# Designing a Minibinder against a STAS Domain-Containing Protein

The target is a STAS domain-containing protein from *Neiella*, and the binder is a 63-residue minibinder. All structures and outcomes here are computed estimates, not measurements, and whether any design truly binds is unknown.

Target sequence: MKMNWQDSALVTELTKQGNRWLLAGAFDRFSLMSVWPQLKALPTGSDITLDLQKLGRVDSAGLAGLVQLRIKAEQQQVALNFENVPQQLCHMAHLFNVDVLLALPRQNTSEVENS

Starting binder sequence: MSEEEAEELIEKLKRFISRNEKYMSPPTVKPLRKFIESIKSNKGKSYRFHEEFIDVLLPLANA

The target's site is mostly helical. Its nonpolar surface includes L32, M33, W36, A61, L63, A64, V67, I71, F96 and L101, with charged R29, D59 and E74 among them. The binder's third helix covers much of this surface: F53, V56, L57 and L60 face the nonpolar residues, while E52 pairs with target R29. Its second helix lies near target F96 and L101, and the loop before it reaches E74. The starting design is the first baseline. A mutant replaces it only when predicted to be better.

1. The first mutant carries the mutation P31A, in the binder's second helix. It far outperforms the baseline in silico and becomes the new baseline. P31 packs against target L101, and the smaller A31 keeps that contact. Nearby, the backbone of binder K34 gains a hydrogen bond to target N97. Proline disfavors the interior of a helix and alanine suits it, so an easier helix may contribute to the gain.

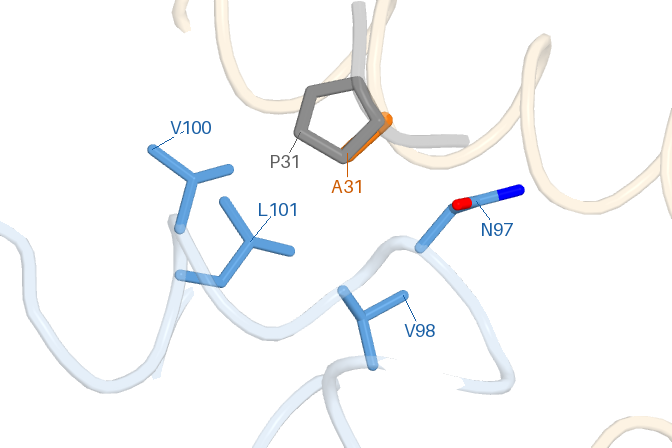
P31A, with the old side chain in gray, the new one in orange and target residues N97, V98, V100 and L101 in blue. Here and below, any dashes link polar atoms that lie close in one sampled model; only those that persist from model to model count as bonds in the text.

2. The next mutant combines F53Q and L57H, both in the third helix. Its predicted binding is far weaker, so the baseline stands. In the baseline, F53 packs against target L63, A64 and V67; L57 touches A64, V67 and Q68, and its backbone hydrogen-bonds to Q68. The mutant's placement is too uncertain to read new contacts. Polar side chains probably suit this nonpolar patch poorly, but the pair does not show which mutation costs more.

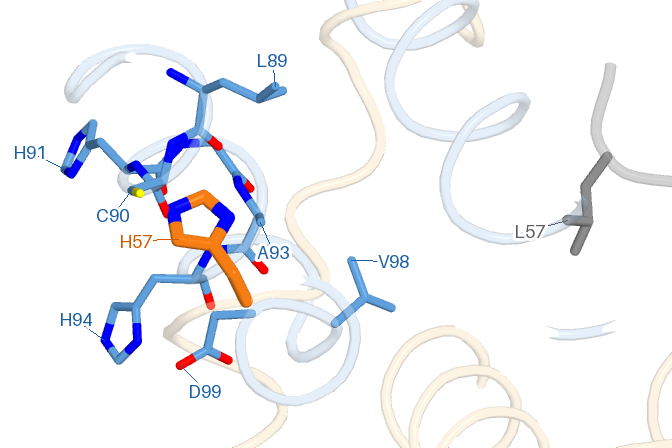
L57H, laid onto the earlier design's pose, with target residues L89, C90, H91, M92, A93, H94, V98 and D99.

3. Here F53V and V56L change two neighboring contacts in the third helix. The mutant falls far behind in the prediction and is not carried forward. F53 fills space against target L63, A64 and V67, while V56 rests on A61 and A64. Both replacements are nonpolar, so polarity cannot explain the loss. A changed fit, with one side chain smaller and the other larger, is a possible reason; the model does not settle on a reliable arrangement.

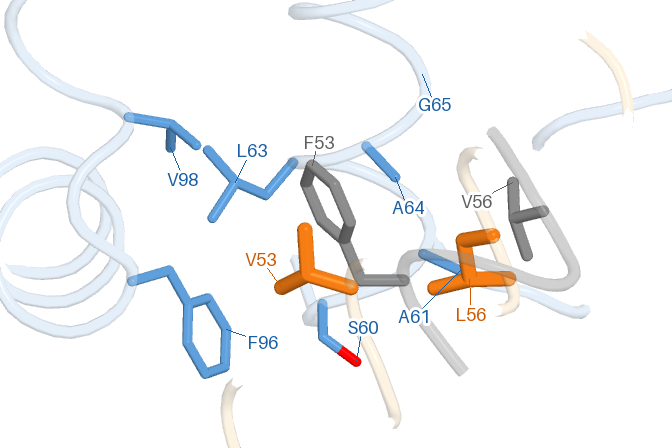
V56L and F53V, with target residues S60, A61, L63, A64, G65, F96 and V98.

4. This mutant pairs A31S in the second helix with F49A in the third. It comes out level with the baseline in the prediction, which therefore stays unchanged. S31 still packs against target L101, and its side chain adds a hydrogen bond to the backbone of N97. A49 loses most of F49's contact with target S60 and F96, but binder F53 now reaches F96. These gains and losses may offset each other.

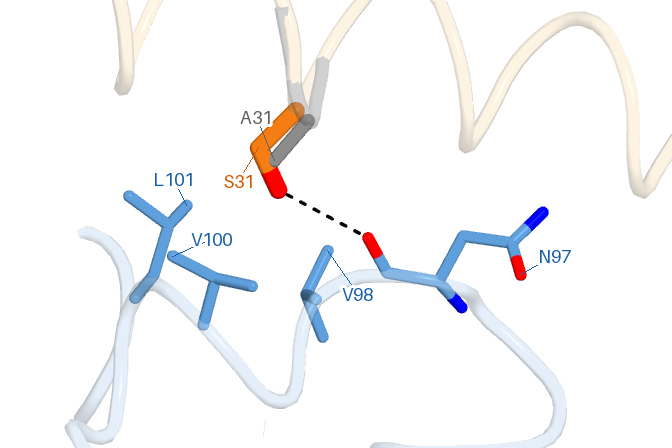
A31S, with target residues N97, V98, V100 and L101.

5. E52G, in the third helix, is tested with A63V, near the binder's end. The mutant is predicted to bind more weakly, and the baseline is kept. E52 forms a salt bridge with target R29 and a hydrogen bond to S60, despite lying close to like-charged D59. G52 has no side chain to replace those interactions and only grazes S60. V63 retains the backbone hydrogen bond to target K40. Losing the charge pair is a likely cost, though the mutations were not separated.

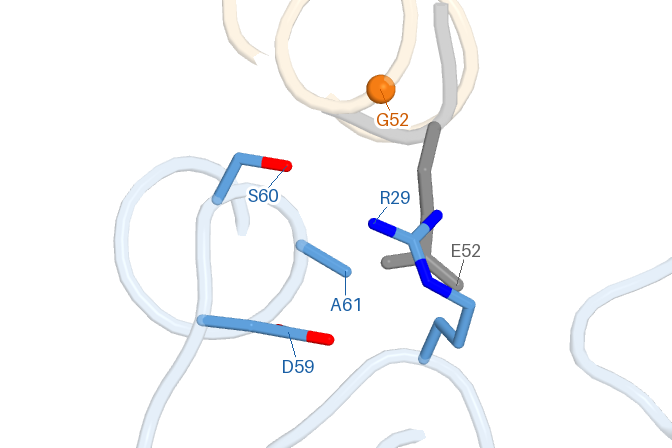
E52G, with target residues R29, D59, S60 and A61.

6. Y23H, at the end of the first helix, joins L60K, near the end of the third. The mutant underperforms the baseline by a wide margin in silico and is set aside. Y23 packs against target Q75; L60 meets L32, M33, W36 and Q68. No trustworthy new interface emerges. Lysine's charge is probably unwelcome beside so many nonpolar residues, but Y23H may also contribute.

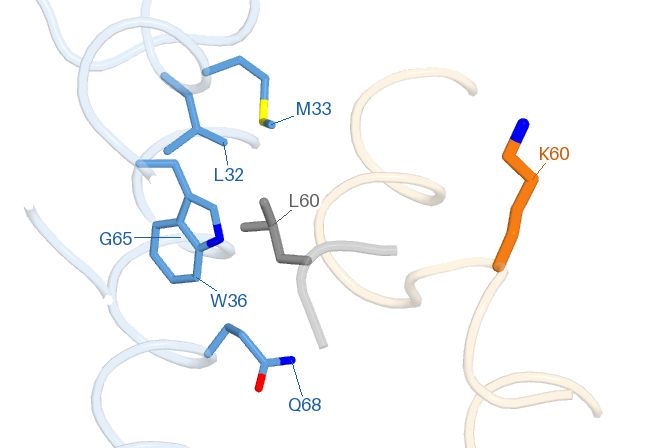
L60K, laid onto the earlier design's pose, with target residues L32, M33, W36, G65 and Q68.

7. A31D and F49H now alter the second and third helices together. Predicted binding is far weaker, leaving the baseline in place. D31 still touches target L101 and adds V100, while H49 keeps F96 but loses S60. Binder F53 also gains contact with F96. Contact counts alone therefore do not explain the size of the loss. Placing a negative charge against nonpolar V100 and L101 may be unfavorable, but the effect of H49 remains unseparated.

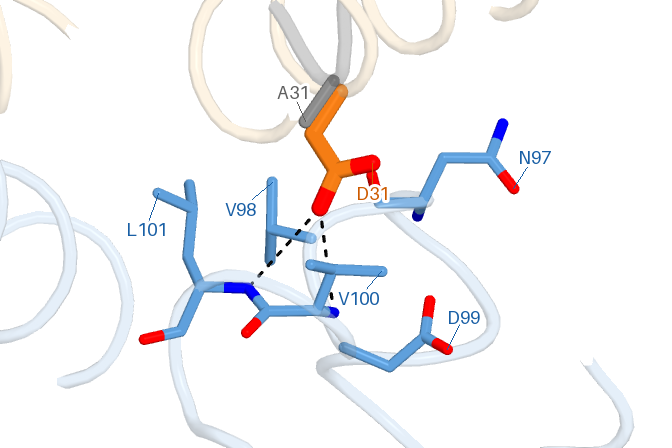
A31D, with target residues N97, V98, D99, V100 and L101.

8. In this mutant, F53L and V56K return to the center of the third helix. It comes out far behind in the prediction, so neither mutation is kept. The baseline's F53 covers target L63, A64 and V67, and V56 covers A61 and A64. The mutant's interface cannot be modelled with confidence. Lysine is longer than valine and charged, a probable mismatch with two small alanines, although F53L could share the blame.

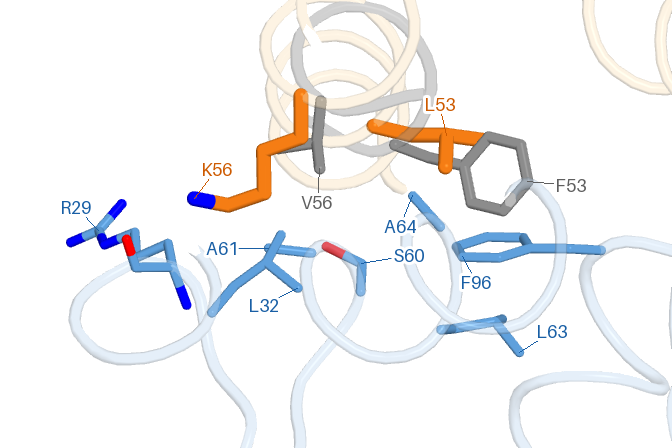
F53L and V56K, laid onto the earlier design's pose, with target residues R29, L32, S60, A61, L63, A64 and F96.

9. L60A and A61V exchange small and larger side chains at adjacent positions. The mutant is predicted to bind much more weakly; the baseline remains. L60 contacts target L32, M33, W36 and Q68, while A61 makes a backbone hydrogen bond to K72. The new placement is unreliable. Alanine is nonpolar but much smaller than leucine, so lost coverage is a plausible cause, with A61V an unresolved second factor.

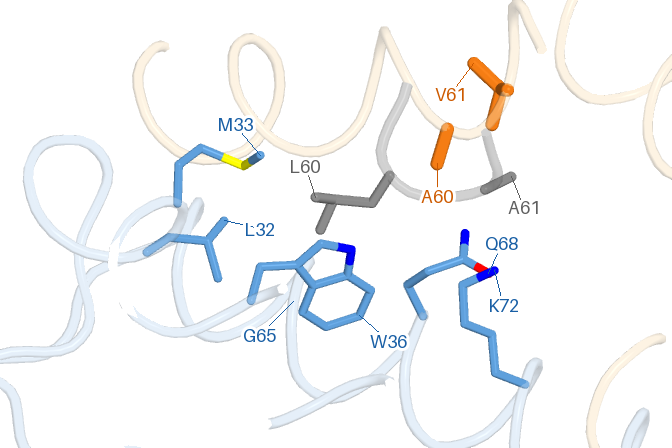
L60A and A61V, laid onto the earlier design's pose, with target residues L32, M33, W36, G65, Q68 and K72.

10. L60R is made alone. It far underperforms the baseline in silico, which again stands. This single mutation isolates the position: leucine's nonpolar contacts with target L32, M33 and W36 are replaced by a long, positively charged side chain, and the predicted interface loses its certainty. The charge is a likely reason, since those three target residues offer it no opposite partner.

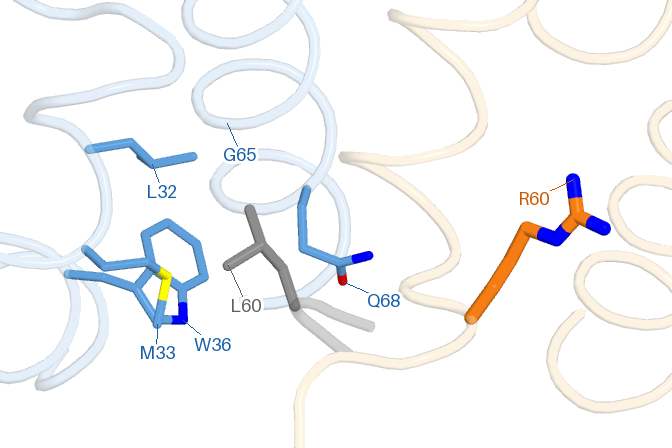
L60R, laid onto the earlier design's pose, with target residues L32, M33, W36, G65 and Q68.

11. P27L, at the start of the second helix, is combined with F49A in the third. The mutant outperforms the baseline in silico, and both mutations are carried forward. P27 only grazes target L101, whereas L27 packs against V100 and L104. A49 again gives up most contact with S60 and F96, while binder F53 picks up F96 and T28 picks up I71. The added nonpolar contact at L27 may help, but the pair does not prove it.

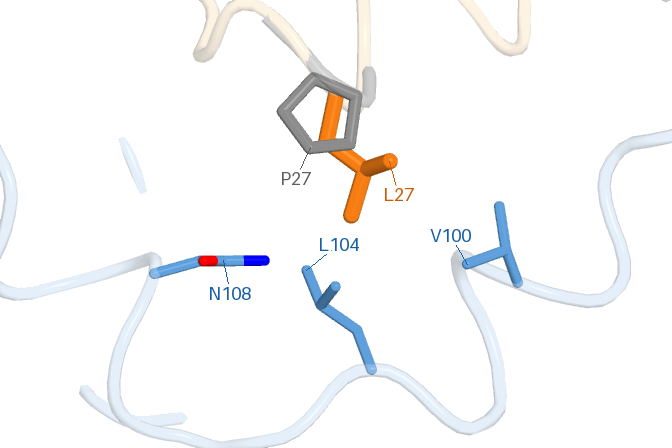
P27L, with target residues V100, L104 and N108.

12. T28N and F35H both lie in the second helix. Together they leave the mutant far behind in the prediction, and the baseline is retained. T28 touches target I71 and L101 and hydrogen-bonds to E74; N28 keeps the packing but loses that bond. The backbone bond from binder S25 to E74 disappears too. H35 still packs against F96, as F35 did. Weaker engagement of E74 may matter, but the separate effects are unknown.

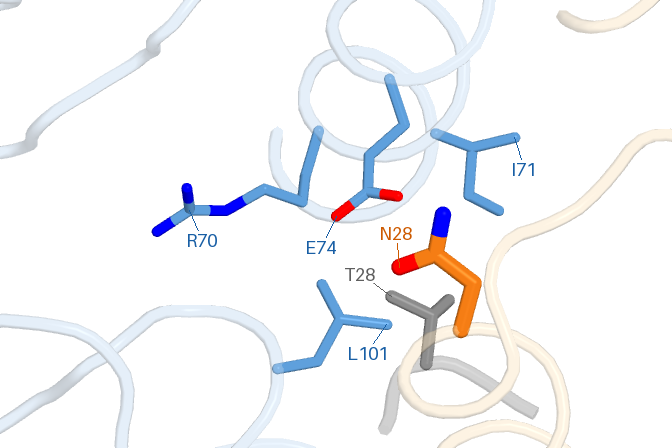
T28N, with target residues R70, I71, E74 and L101.

13. L60N is another single mutation. Its predicted binding is far weaker, and the baseline is unchanged. L60 packs against target L32, M33, W36 and Q68, but N60 holds no lasting contact with the target. Binder L57 also loses A64, S38 loses F96, and the backbone of A61 loses K72. Asparagine is smaller and more polar than leucine, which probably makes it a poor substitute here.

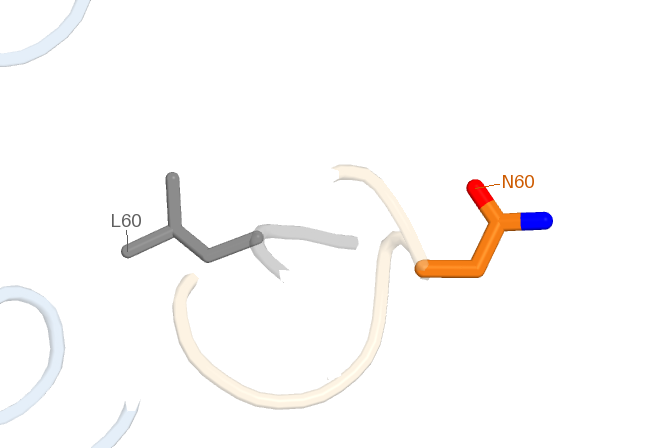
L60N, with the old binder laid onto the new pose and no target residues drawn.

14. F16W, in the first helix, is paired with L27W, in the second. The mutant matches the baseline in the prediction, so the baseline is not replaced. W16 keeps F16's contact with target I71. W27, however, loses L27's packing against V100 and L104 without finding a stable substitute. The contacts do not explain why the overall result holds steady.

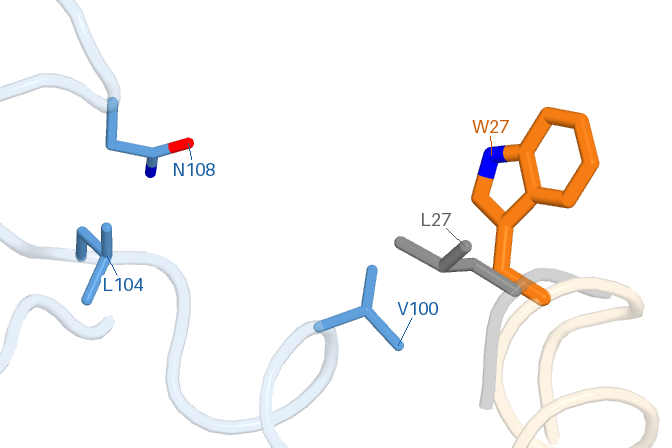
L27W, with target residues V100, L104 and N108.

15. V56T, in the third helix, is made with A63Q, near the binder's end. The mutant comes out ahead in the prediction and becomes the new baseline. T56 keeps V56's packing against target A61 and A64, and Q63 keeps the backbone hydrogen bond to K40. L27 loses its contact with L104. Threonine is close to valine in size, which may explain why the packing survives, but the contacts do not reveal the source of the gain.

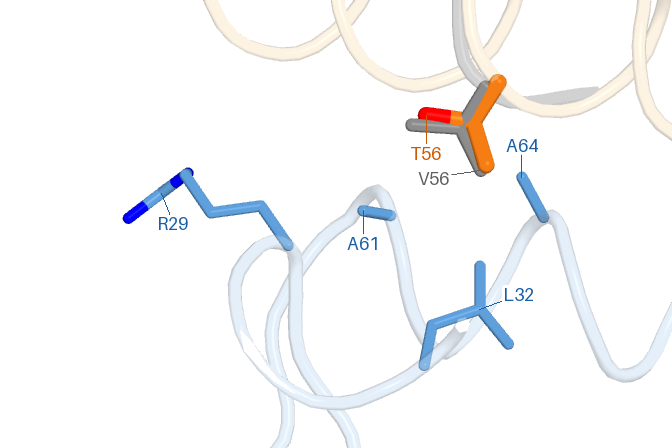
V56T, with target residues R29, L32, A61 and A64.

16. H50Y and A61G are both in the third helix. The mutant is predicted to bind more weakly, so the baseline stays. Y50 still packs against target F96, and the side chain of binder S38 gains a hydrogen bond to N97. G61 loses the backbone hydrogen bond to K72 and only skims Q68 and K72. Glycine's flexibility may loosen this end of the helix, though H50Y could also contribute.

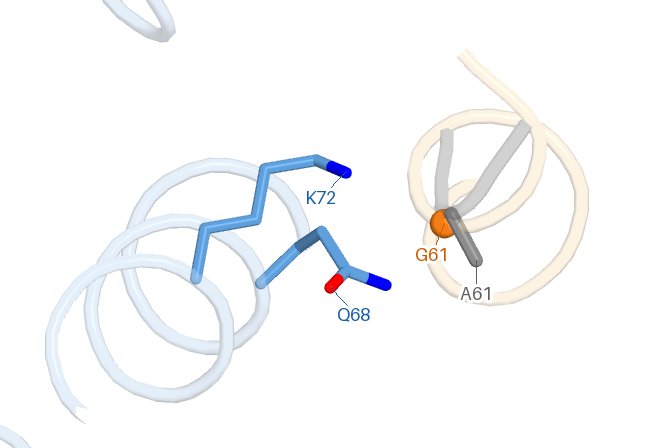
A61G, with target residues Q68 and K72.

The overall best design carries P27L, P31A, F49A, V56T and A63Q, and its predicted binding is far stronger than the starting design's.

Final binder sequence: MSEEEAEELIEKLKRFISRNEKYMSPLTVKALRKFIESIKSNKGKSYRAHEEFIDTLLPLANQ

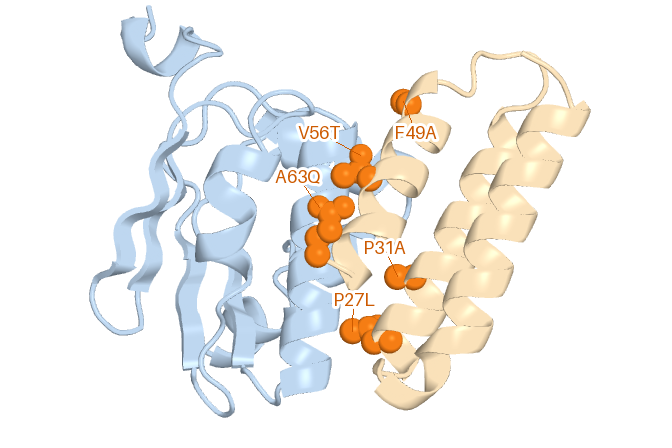
The whole final complex, with the target in pale blue, the binder in pale orange and the side chains that differ from the start as orange spheres.

The predictions favor a binder whose third helix lays a nonpolar face on this target. Position 60 is the clearest case: leucine is favored beside W36 and Q68, while arginine and asparagine, each tested alone, are far worse. Lysine and alanine also fail there, in mutants with a second mutation. Phenylalanine at 53 and leucine at 57 remain the best-supported choices, though their replacements were never tested singly. Position 56 favors a compact side chain such as valine or threonine against A61 and A64; the leucine and lysine mutants fail, but each also changes F53.

Around this core, the predictions favor keeping E52 opposite R29, T28 near E74, and A61 with its backbone bond to K72, again with some doubt because the mutations came in pairs. Position 31 favors small alanine, tolerates serine in a paired mutant, and gives reason to avoid aspartate near V100 and L101. Position 49 need not be large, since alanine appears in a better design while F53 covers F96. What to avoid most is putting charge, or too small a side chain, where leucine 60 meets the target's nonpolar surface.